# An antibody Fv against the enoyl reductase domain of a Variovorax protein

The surface this antibody covers consists of two short helices, the strand between them and the adjoining loops. It belongs to an enoyl reductase (ER) domain-containing protein from Variovorax, and mixes nonpolar patches with charged and polar side chains.

Target sequence: MAGRLQPGDTLLVHAAAGGVGSAALQLGKLMGARVIATAGSARKVQACLDAGADAVLDYGDPGWVEAFRQMAPGGADVIYDPVGGEVGAQSLRCLAYGARYLVIGFAGGTLTQLPANRLLLHNASAVGVLWGEVRKRDTALAAQLTREVCDRHAQGRIRLMPGASFAFAEAREALAALEGRSTVGKAWLRVSQ

Starting antibody: VH: QVQLQQSAAELARPGASVKMSCKASGYTFTDHTLHWIKQRPGQGLEWIGYIFTRSGKAEYNQKFRDKTTLTADKSSSTAYMQLSSLTSEDSAVYYCARESYVFYPLDYWGQGTLVTVSA VL: QAVVTQESALTTSPGETVTLTCRSSTGAIDDSDFANWVQEKPDHLFTGLIGGTSYRLPGVPARFSGSLIGDKAALTITGAQTEDEAIYFCALKSGGKYVFGGGTKLTVL

Structure prediction before any mutation:
């Protein structure tokens, strides 16, 4: 039973050229996932490819959902969405059975509306991830995750942009399936290396 | 080796219909969108539309929406384009081309099917 | 509706650098237009060269490069060869739809 991203799973990451999306993309690849990214320009597509994406879709193309379903007919097991809005709503057409849709933010400027029938049809869940509140409420965990991301960067295993350690810590928490708070930080980084 | 093999030239009368094929090999047919492009003698290229080969859904340039029908047969890895109500303006070479899902280029093209419409 | 304009013909010599351009009637071309370049050789032999402004497709010789210059998309051939004599088409992609330019006939003498 896989309640979290597993090797061979499909991860869909929206706006993956940005700092938040790039973190999720890189961690997904380290976890052995097939990563399909979305971006809105050729320069951003190149950034996704350089970060290890297996495919990149233009979310400005109204056919992007159908293109996704063509290349991943089983759907995405995890969807990492910092954009929200229309892109977020359309992502529910990309769900695999038992998938998790991660609400990371609304950088597109509008709130995501999630039709419940899509979640029901796929036995899927939508999960909010509010990293700022995690930082406030568990300062020791936040510091530990930040140190672990910085250590991986120093080892050359990930590429950080200025300020990106926060985005990597957020992505790690979201992607690693939150089974129990007692295992966060220590076990996750060691396994993914 | 990726290859798109198109059907032979067609000679047709005005008002008739023709159906041409594009057989794919060297890759997984259902993983890529196929596009259709028109080239008249001495003219540039006109984009007709594309088909999602897994689902069979197609999108058309509005100019060609009432002229063309795109279909795909997954079992034979073959896409088809039908032209209806032919006129002399339909005399052209027609190409199928594969879309890469990296940067969206049309990376591989068929050799073309010549359609000649004459009274 | 956009009209994509290219030079009708250019002439160069082996070893020279030549740049072909592509302009849109609706405004400056940028990375969101996913500019593409396609080569047509004799007998209707089409080959994709460049996608997404500057991405060189696998197997395309390194002398071909794509860029944006001012408000135009550009294909540059650095050190042209006689085998590069062909017609070159620019295409822009928006909303999943393509608009092709008229093509540039490149002669290499």
């Amino acid at each position: 039973m896989a309640g979290r991203l597993q090797p061979g799973d499909t991860l869909l990451v929206h706006a993956a050229a940005g700092g938040v999306g790039s973190a999720a993309l890189q961690l997904g690849k380290l976890m052995g996932a097939r990563v399909i990214a979305t971006a809105g320009s050729a320069r951003k597509v190149q950034a996704c490819l350089d970060a290890g994406a297996d495919a990149v879709l233009d979310y400005g193309d109204p056919g992007w959902v159908e293109a996704f379903r063509q290349m991943a007919p089983g759907g995405a097991d995890v969807i990492y969405d910092p954009v929200g809005g229309e892109v977020g709503a359309q992502s529910l057409r990309c769900l695999a059975y038992g998938a998790r849709y991660l609400v990371i933010g609304f950088a597109g400027g509008t709130l995501t509306q999630l039709p419940a029938n899509r979640l029901l049809l796929h036995n899927a869940s939508a999960v909010g991830v509010l990293w700022g509140e995690v930082r406030k409420r568990d300062t020791a965990l936040a510091a530990q995750l930040t140190r672990e991301v910085c250590d991986r960067h120093a080892q050359g295993r990930i590429r950080l942009m200025p300020g990106a350690s926060f985005a990597f810590a957020e992505a790690r928490e979201a992607l690693a399936a939150l089974e129990g708070r007692s295992t966060v930080g220590k076990a996750w980084l060691r396994v993914s290396q | 080796q990726v290859q798109l093999q198109q059907s032979a030239a067609e000679l047709a009368r005005p008002g008739a219909s023709v159906k041409m094929s594009c057989k794919a090999s060297g890759y997984t047919f259902t993983d890529h969108t196929l596009h259709w492009i028109k080239q008249r003698p001495g003219q540039g290229l006109e984009w007709i539309g594309y088909i999602f080969t897994r689902s069979g859904k197609a999108e058309y340039n509005q100019k060609f929406r009432d002229k063309t029908t795109l279909t795909a047969d997954k079992s034979s890895s073959t896409a088809y384009m039908q032209l209806s109500s032919l006129t002399s303006e339909d005399s052209a070479v027609y190409y199928c081309a594969r879309e890469s899902y990296v940067f969206y280029p049309l990376d591989y093209w068929g050799q073309g099917t010549l359609v000649t419409v004459s009274a | 509706q956009a009209v994509v304009t290219q030079e009708s013909a250019l002439t160069t010599s082996p070893g020279e650098t030549v740049t072909l351009t592509c302009r849109s009637s609706t405004g400056a071309i940028d990375d969101s237009d996913f500019a593409n370049w396609v080569q047509e050789k004799p007998d209707h032999l089409f080959t994709g060269l460049i996608g997404g402004t500057s991405y060189r497709l696998p197997g395309v010789p390194a002398r071909f490069s794509g860029s944006l210059i001012g408000d135009k998309a550009a294909l540059t051939i650095t050190g042209a060869q006689t085998e590069d004599e062909a017609i070159y088409f620019c295409a822009l992609k928006s909303g999943g739809k393509y608009v092709f330019g008229g093509g540039t006939k490149l002669t290499v003498l």

Residues are numbered sequentially along each chain, without a standard antibody scheme. All structures and effects described here are computed predictions of the interface, and none has been measured. Each variant adds one substitution to the best design so far and is compared with it.

## The two target helices

The first variant is heavy-chain R54G, in CDR-H2. Arg54 packs against target Gln70 and Pro73 and hydrogen-bonds with Gln70 at the end of a helix. The substitution is predicted to be strongly deleterious, and no reliable binding pose emerges. Glycine probably costs both the side-chain contacts and some stiffness in the loop.

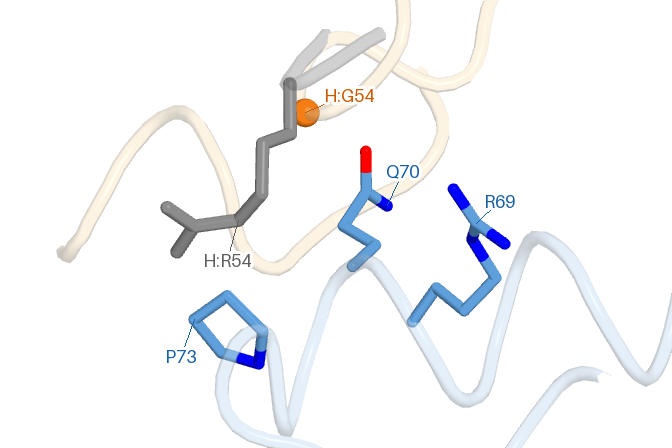
Heavy-chain R54G is overlaid on the earlier pose near target Arg69, Gln70 and Pro73, with the old side chain gray, the new residue orange and target residues blue. The close-ups each come from a single predicted structure, whose polar contacts are dashed; the discussion ignores those that don't recur across predictions.

Heavy-chain F52H changes a ring that lies across target Gly63, Glu66, Ala67 and Gln70. This is predicted to be very harmful, leaving the pose uncertain. The small Gly63 and Ala67 expose a shallow surface that smaller, more polar histidine may cover poorly.

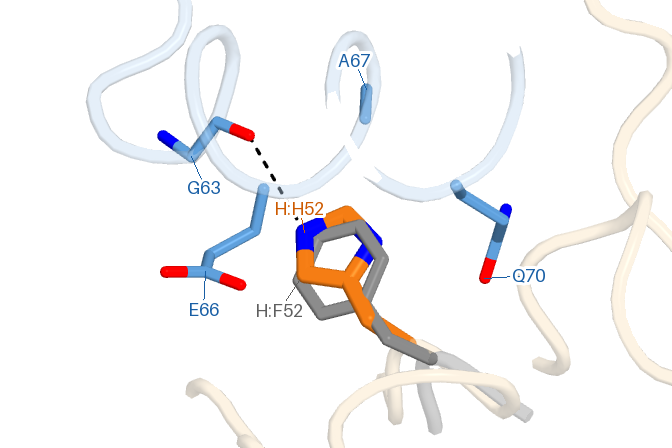
Heavy-chain F52H is shown with target Gly63, Glu66, Ala67 and Gln70.

Heavy-chain Y50W enlarges a residue that only grazes target Asp61 and Gly63. The variant is predicted to be strongly deleterious and has no dependable pose. Such light contacts explain little, though tryptophan could crowd neighboring antibody loops.

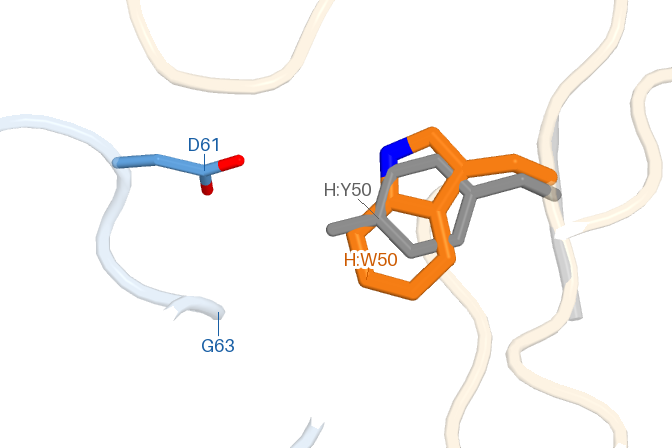
Heavy-chain Y50W is overlaid on the earlier pose beside target Asp61 and Gly63.

At the other helix, light-chain D31W replaces a CDR-L1 aspartate that packs against target Ala42 and Arg43, forms a backbone hydrogen bond with Ala42 and makes a salt bridge with Arg43. It is predicted to be harmful, and the antibody cannot be placed confidently. A small acid likely suits this positively charged helix tip better than a bulky ring does.

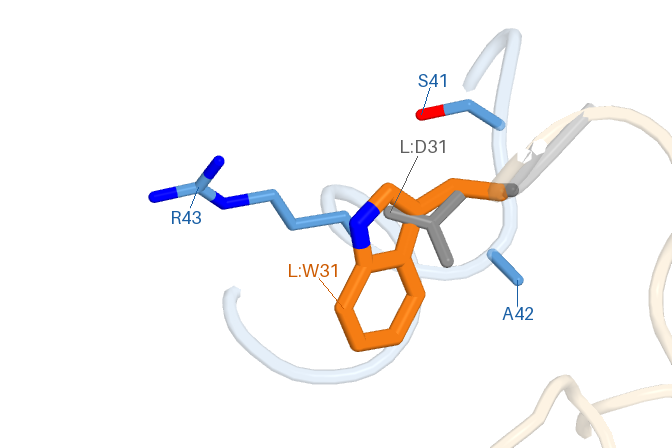
Light-chain D31W is shown with target Ser41, Ala42 and Arg43.

Heavy-chain F52M puts a flexible, nonpolar chain in place of the ring covering target Gly63, Glu66, Ala67 and Gln70. It is predicted to be very harmful, again without a trustworthy pose. Together with the histidine result, this suggests that the site needs both a flat shape and a nonpolar face.

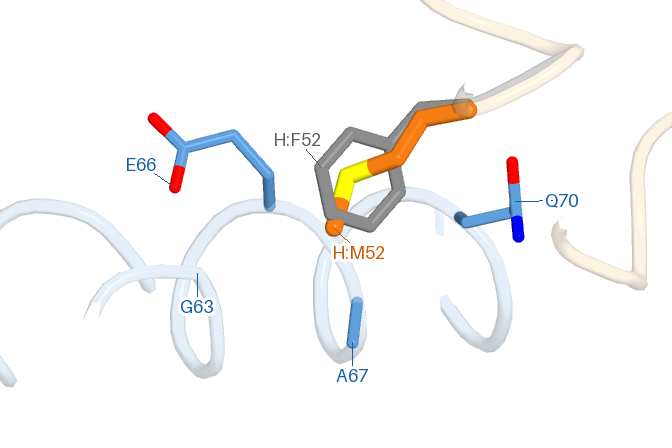
Heavy-chain F52M is shown with target Gly63, Glu66, Ala67 and Gln70.

## The light-chain loops

Light-chain S32D adds a charge where serine brushes target Gly40 and Ser41. The change is predicted to be neutral and is not kept. Aspartate makes the same faint contacts, while light-chain Phe34 loses its packing on target Val45. This side chain seems to contribute little.

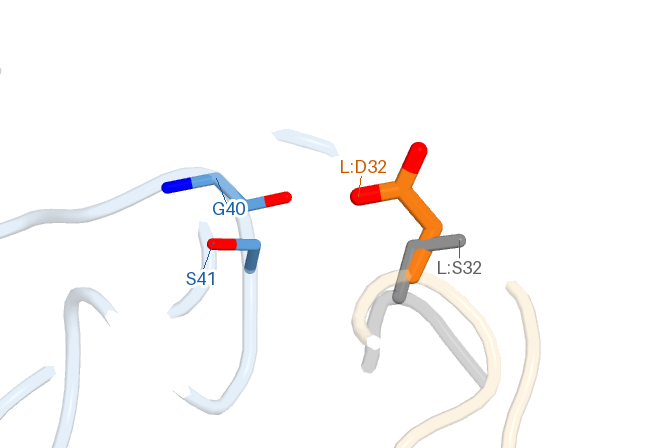
Light-chain S32D is shown beside target Gly40 and Ser41.

In CDR-L3, light-chain K93R alters a lysine that forms a salt bridge with target Asp61. The substitution is predicted to be beneficial and is carried forward. Arginine pairs with both Asp58 and Asp61, plausibly because its broad guanidinium group can span neighboring acids.

The heavy chain adjusts too. Its Tyr101 gains packing on target Leu57 and Ala67 and a hydrogen bond to Gln70. Meanwhile, heavy-chain Thr33 and Thr53 each lose a hydrogen bond to Gln70, and heavy-chain Lys57 loses its salt bridge with target Glu66.

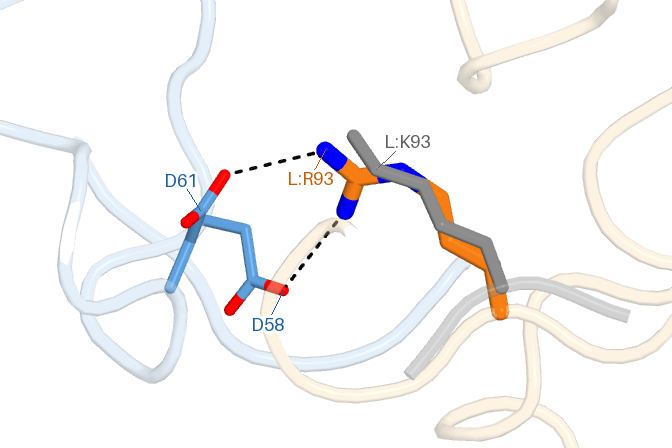
Light-chain K93R is shown with target Asp58 and Asp61.

Light-chain S32G removes a side chain that now rests against target Ser41. It is predicted to be harmless but brings no gain, so serine stays. Glycine just skims Gly40 and Ser41, and light-chain Asp31 stops packing on target Arg43. The similar results for serine, aspartate and glycine point to a tolerant position.

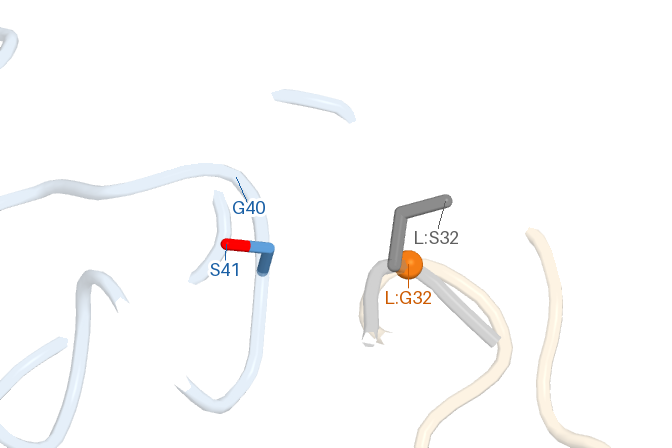
Light-chain S32G is shown beside target Gly40 and Ser41.

## Backbone contacts at Gln70 and Ala42

Heavy-chain R54G is now tried alongside light-chain Arg93. In the best design so far, heavy-chain Arg54 still hydrogen-bonds with target Gln70 and packs on Gln70 and Pro73. Once more the change is predicted to be strongly deleterious, with no reliable pose. The improvement elsewhere apparently cannot make up for this arginine.

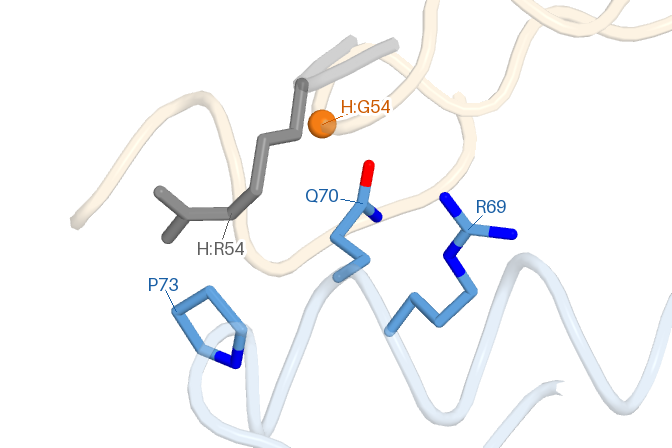
Heavy-chain R54G is overlaid on the earlier pose near target Arg69, Gln70 and Pro73.

Heavy-chain T53P changes a residue whose backbone hydrogen-bonds to target Gln70. This variant is predicted to be very harmful, and its pose is unresolved. Proline has no backbone NH to donate and restricts the chain's angles, either of which could disturb the fit around Gln70.

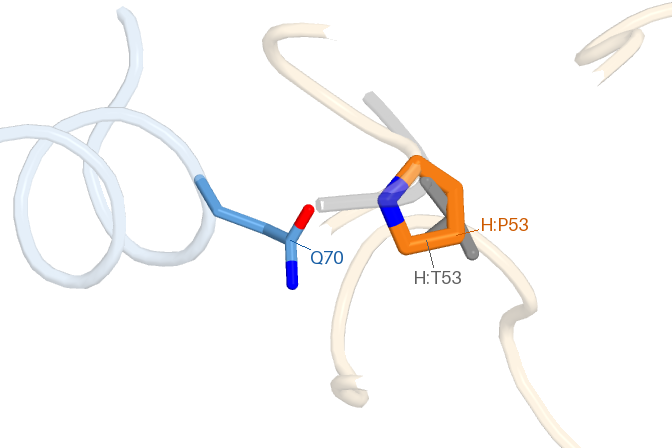
Heavy-chain T53P is overlaid on the earlier pose at target Gln70.

Light-chain D31W also returns. Here the aspartate has its backbone bond to target Ala42 and packs on Ala42 and Arg43, without the salt bridge. The substitution is predicted to be strongly deleterious and yields no confident placement. Lost charge pairing is therefore unlikely to be the whole explanation, and bulk may interfere with the close backbone approach.

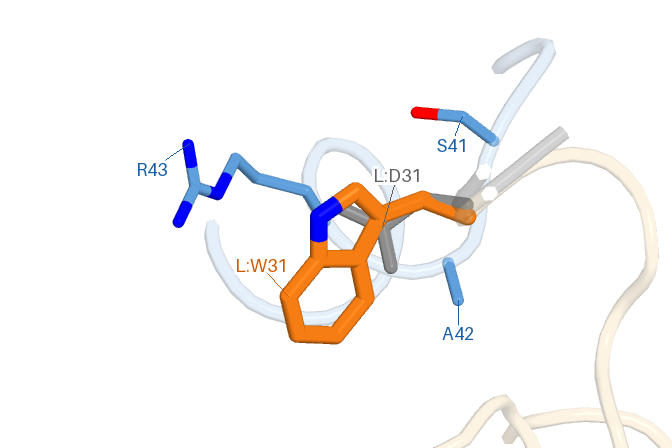
Light-chain D31W is shown with target Ser41, Ala42 and Arg43.

## CDR-H1 and CDR-H2

On the other antibody chain, heavy-chain D31S changes a CDR-H1 aspartate in only glancing contact with target Gln70. It is predicted to be helpful and joins the best design so far. Serine's own contact is equally faint, but heavy-chain Thr33 and Thr53 regain their hydrogen bonds to Gln70, while heavy-chain Arg54 loses its bond to the Gln70 backbone. The benefit looks indirect: a small, uncharged residue may let these loops settle better.

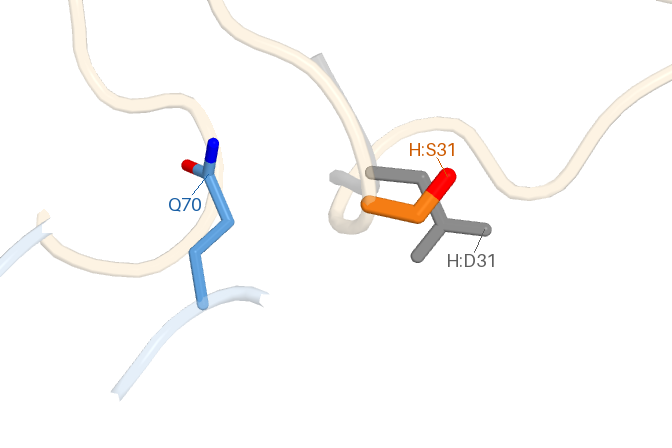
Heavy-chain D31S is shown beside target Gln70.

Heavy-chain F52P revisits the ring lying on target Gly63, Glu66, Ala67 and Gln70. The result is predicted to be strongly deleterious, with no convincing pose. Like histidine and methionine, proline lacks phenylalanine's broad nonpolar face, and it may also distort the loop.

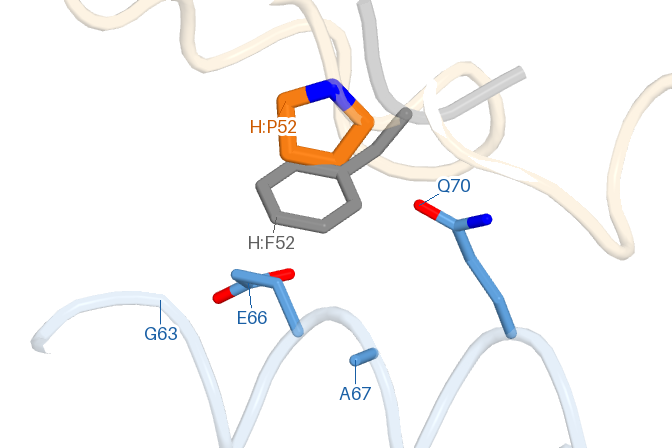
Heavy-chain F52P is shown with target Gly63, Glu66, Ala67 and Gln70.

Heavy-chain T53D replaces a threonine that now bonds to target Gln70 through both backbone and side chain. It is predicted to be very harmful and leaves the pose in doubt. Aspartate, like proline, lacks threonine's hydroxyl, and its charge may be costly to bury here.

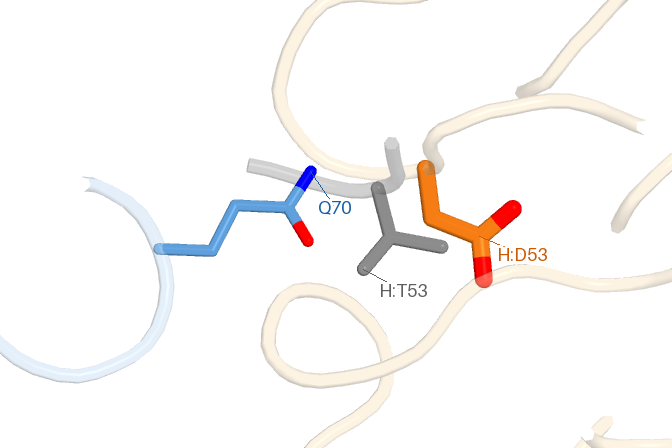
Heavy-chain T53D is shown with target Gln70.

## The patch around Val45

Light-chain Y55R changes a CDR-L2 tyrosine that has no consistent target contact at this stage. The substitution is predicted to be deleterious. Arginine lightly touches target Leu49, a nonpolar partner for a charged group, which may be part of the cost. Farther off, heavy-chain Thr30 and His32 gain backbone hydrogen bonds to target Gln70, and heavy-chain Thr33 loses its bond.

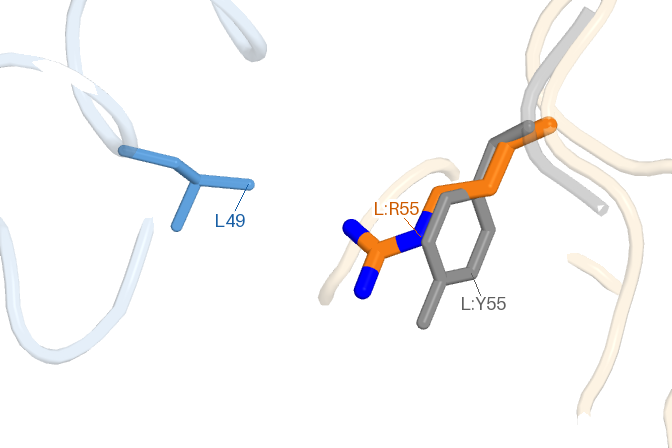
Light-chain Y55R is shown beside target Leu49.

Light-chain F34A removes a CDR-L1 ring that packs on target Gly40, Ser41, Ala42 and Val45. This is predicted to be beneficial, and it is retained. Alanine only grazes Ala42, but heavy-chain Tyr101 gains a backbone-to-backbone hydrogen bond with target Val56. Heavy-chain Val102 gains packing on target Leu49, and heavy-chain Arg54 recovers its bond to the Gln70 backbone.

In exchange, heavy-chain Phe103 leaves target Gln46 and Leu49, and heavy-chain Lys57 leaves target Glu66. Removing the ring probably makes room for CDR-H3 to lie against the target strand. A residue with extensive contacts can still obstruct a better arrangement.

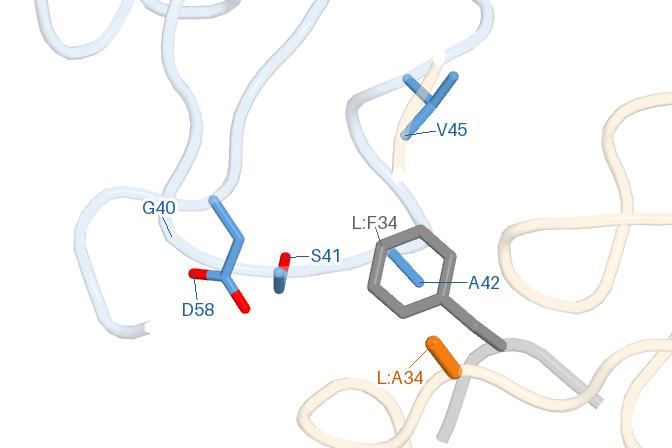
Light-chain F34A is shown with target Gly40, Ser41, Ala42, Val45 and Asp58.

Heavy-chain F103L changes the CDR-H3 residue that now packs on target Ser41, Ala42, Val45, Val56, Leu57 and Asp58 and shares a backbone hydrogen bond with Val56. It is predicted to be strongly deleterious. Leucine keeps that bond but loses packing on Ser41 and Val56, suggesting that it underfills the space between helix and strand.

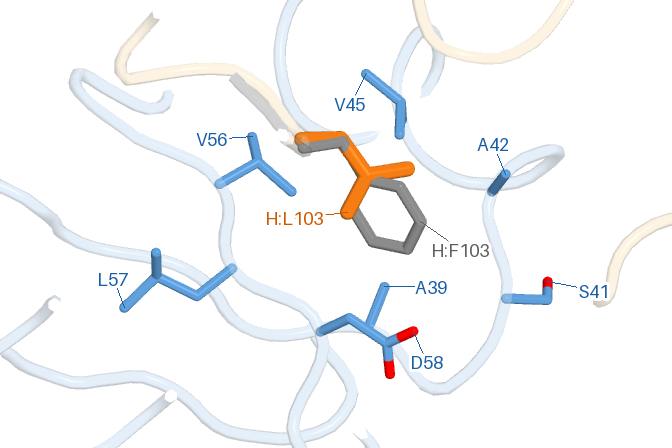
Heavy-chain F103L is shown with target Ala39, Ser41, Ala42, Val45, Val56, Leu57 and Asp58.

## What the target wants from a binder

The best design overall combines heavy-chain D31S with light-chain K93R and F34A. It is predicted to be much better than the start, and its modelled interface is confident.

Final antibody: VH: QVQLQQSAAELARPGASVKMSCKASGYTFTSHTLHWIKQRPGQGLEWIGYIFTRSGKAEYNQKFRDKTTLTADKSSSTAYMQLSSLTSEDSAVYYCARESYVFYPLDYWGQGTLVTVSA VL: QAVVTQESALTTSPGETVTLTCRSSTGAIDDSDAANWVQEKPDHLFTGLIGGTSYRLPGVPARFSGSLIGDKAALTITGAQTEDEAIYFCALRSGGKYVFGGGTKLTVL

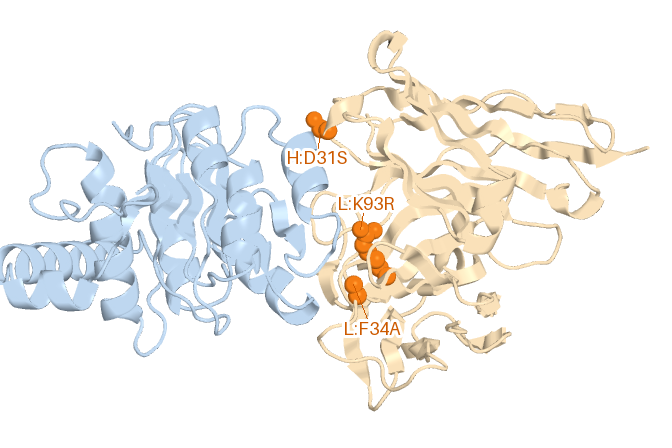
The final complex has the target in pale blue, the binder in pale orange and the side chains that differ from the start as orange spheres.

Along the helix carrying target Gln70, the predictions favor phenylalanine at heavy-chain 52, threonine at 53 and arginine at 54. These supply a flat nonpolar face, hydrogen bonds and packing that reaches target Pro73. Heavy-chain Thr33 and Ser55 add bonds to target Gln70 and Glu66, respectively, and serine is preferred to aspartate at heavy-chain 31.

At the target strand, the predictions favor a full aromatic ring at heavy-chain 103, with a small residue at light-chain 34 apparently giving it room. Heavy-chain Tyr101 and Phe103 pair with the backbone of target Val56, while heavy-chain Tyr104 covers target Leu57, Asp58 and Asp61. Heavy-chain Val102 and light-chain Tyr55 pack on target Leu49.

The charged edges suit a small acid at light-chain 31, facing target Arg43, and arginine at light-chain 93, which in the final model keeps its salt bridge to Asp61 alone. Light-chain 32 tolerates the small residues tried. The predictions argue against tryptophan at heavy-chain 50 or light-chain 31, arginine at light-chain 55, leucine at heavy-chain 103, and every replacement tried at heavy-chain 52 to 54.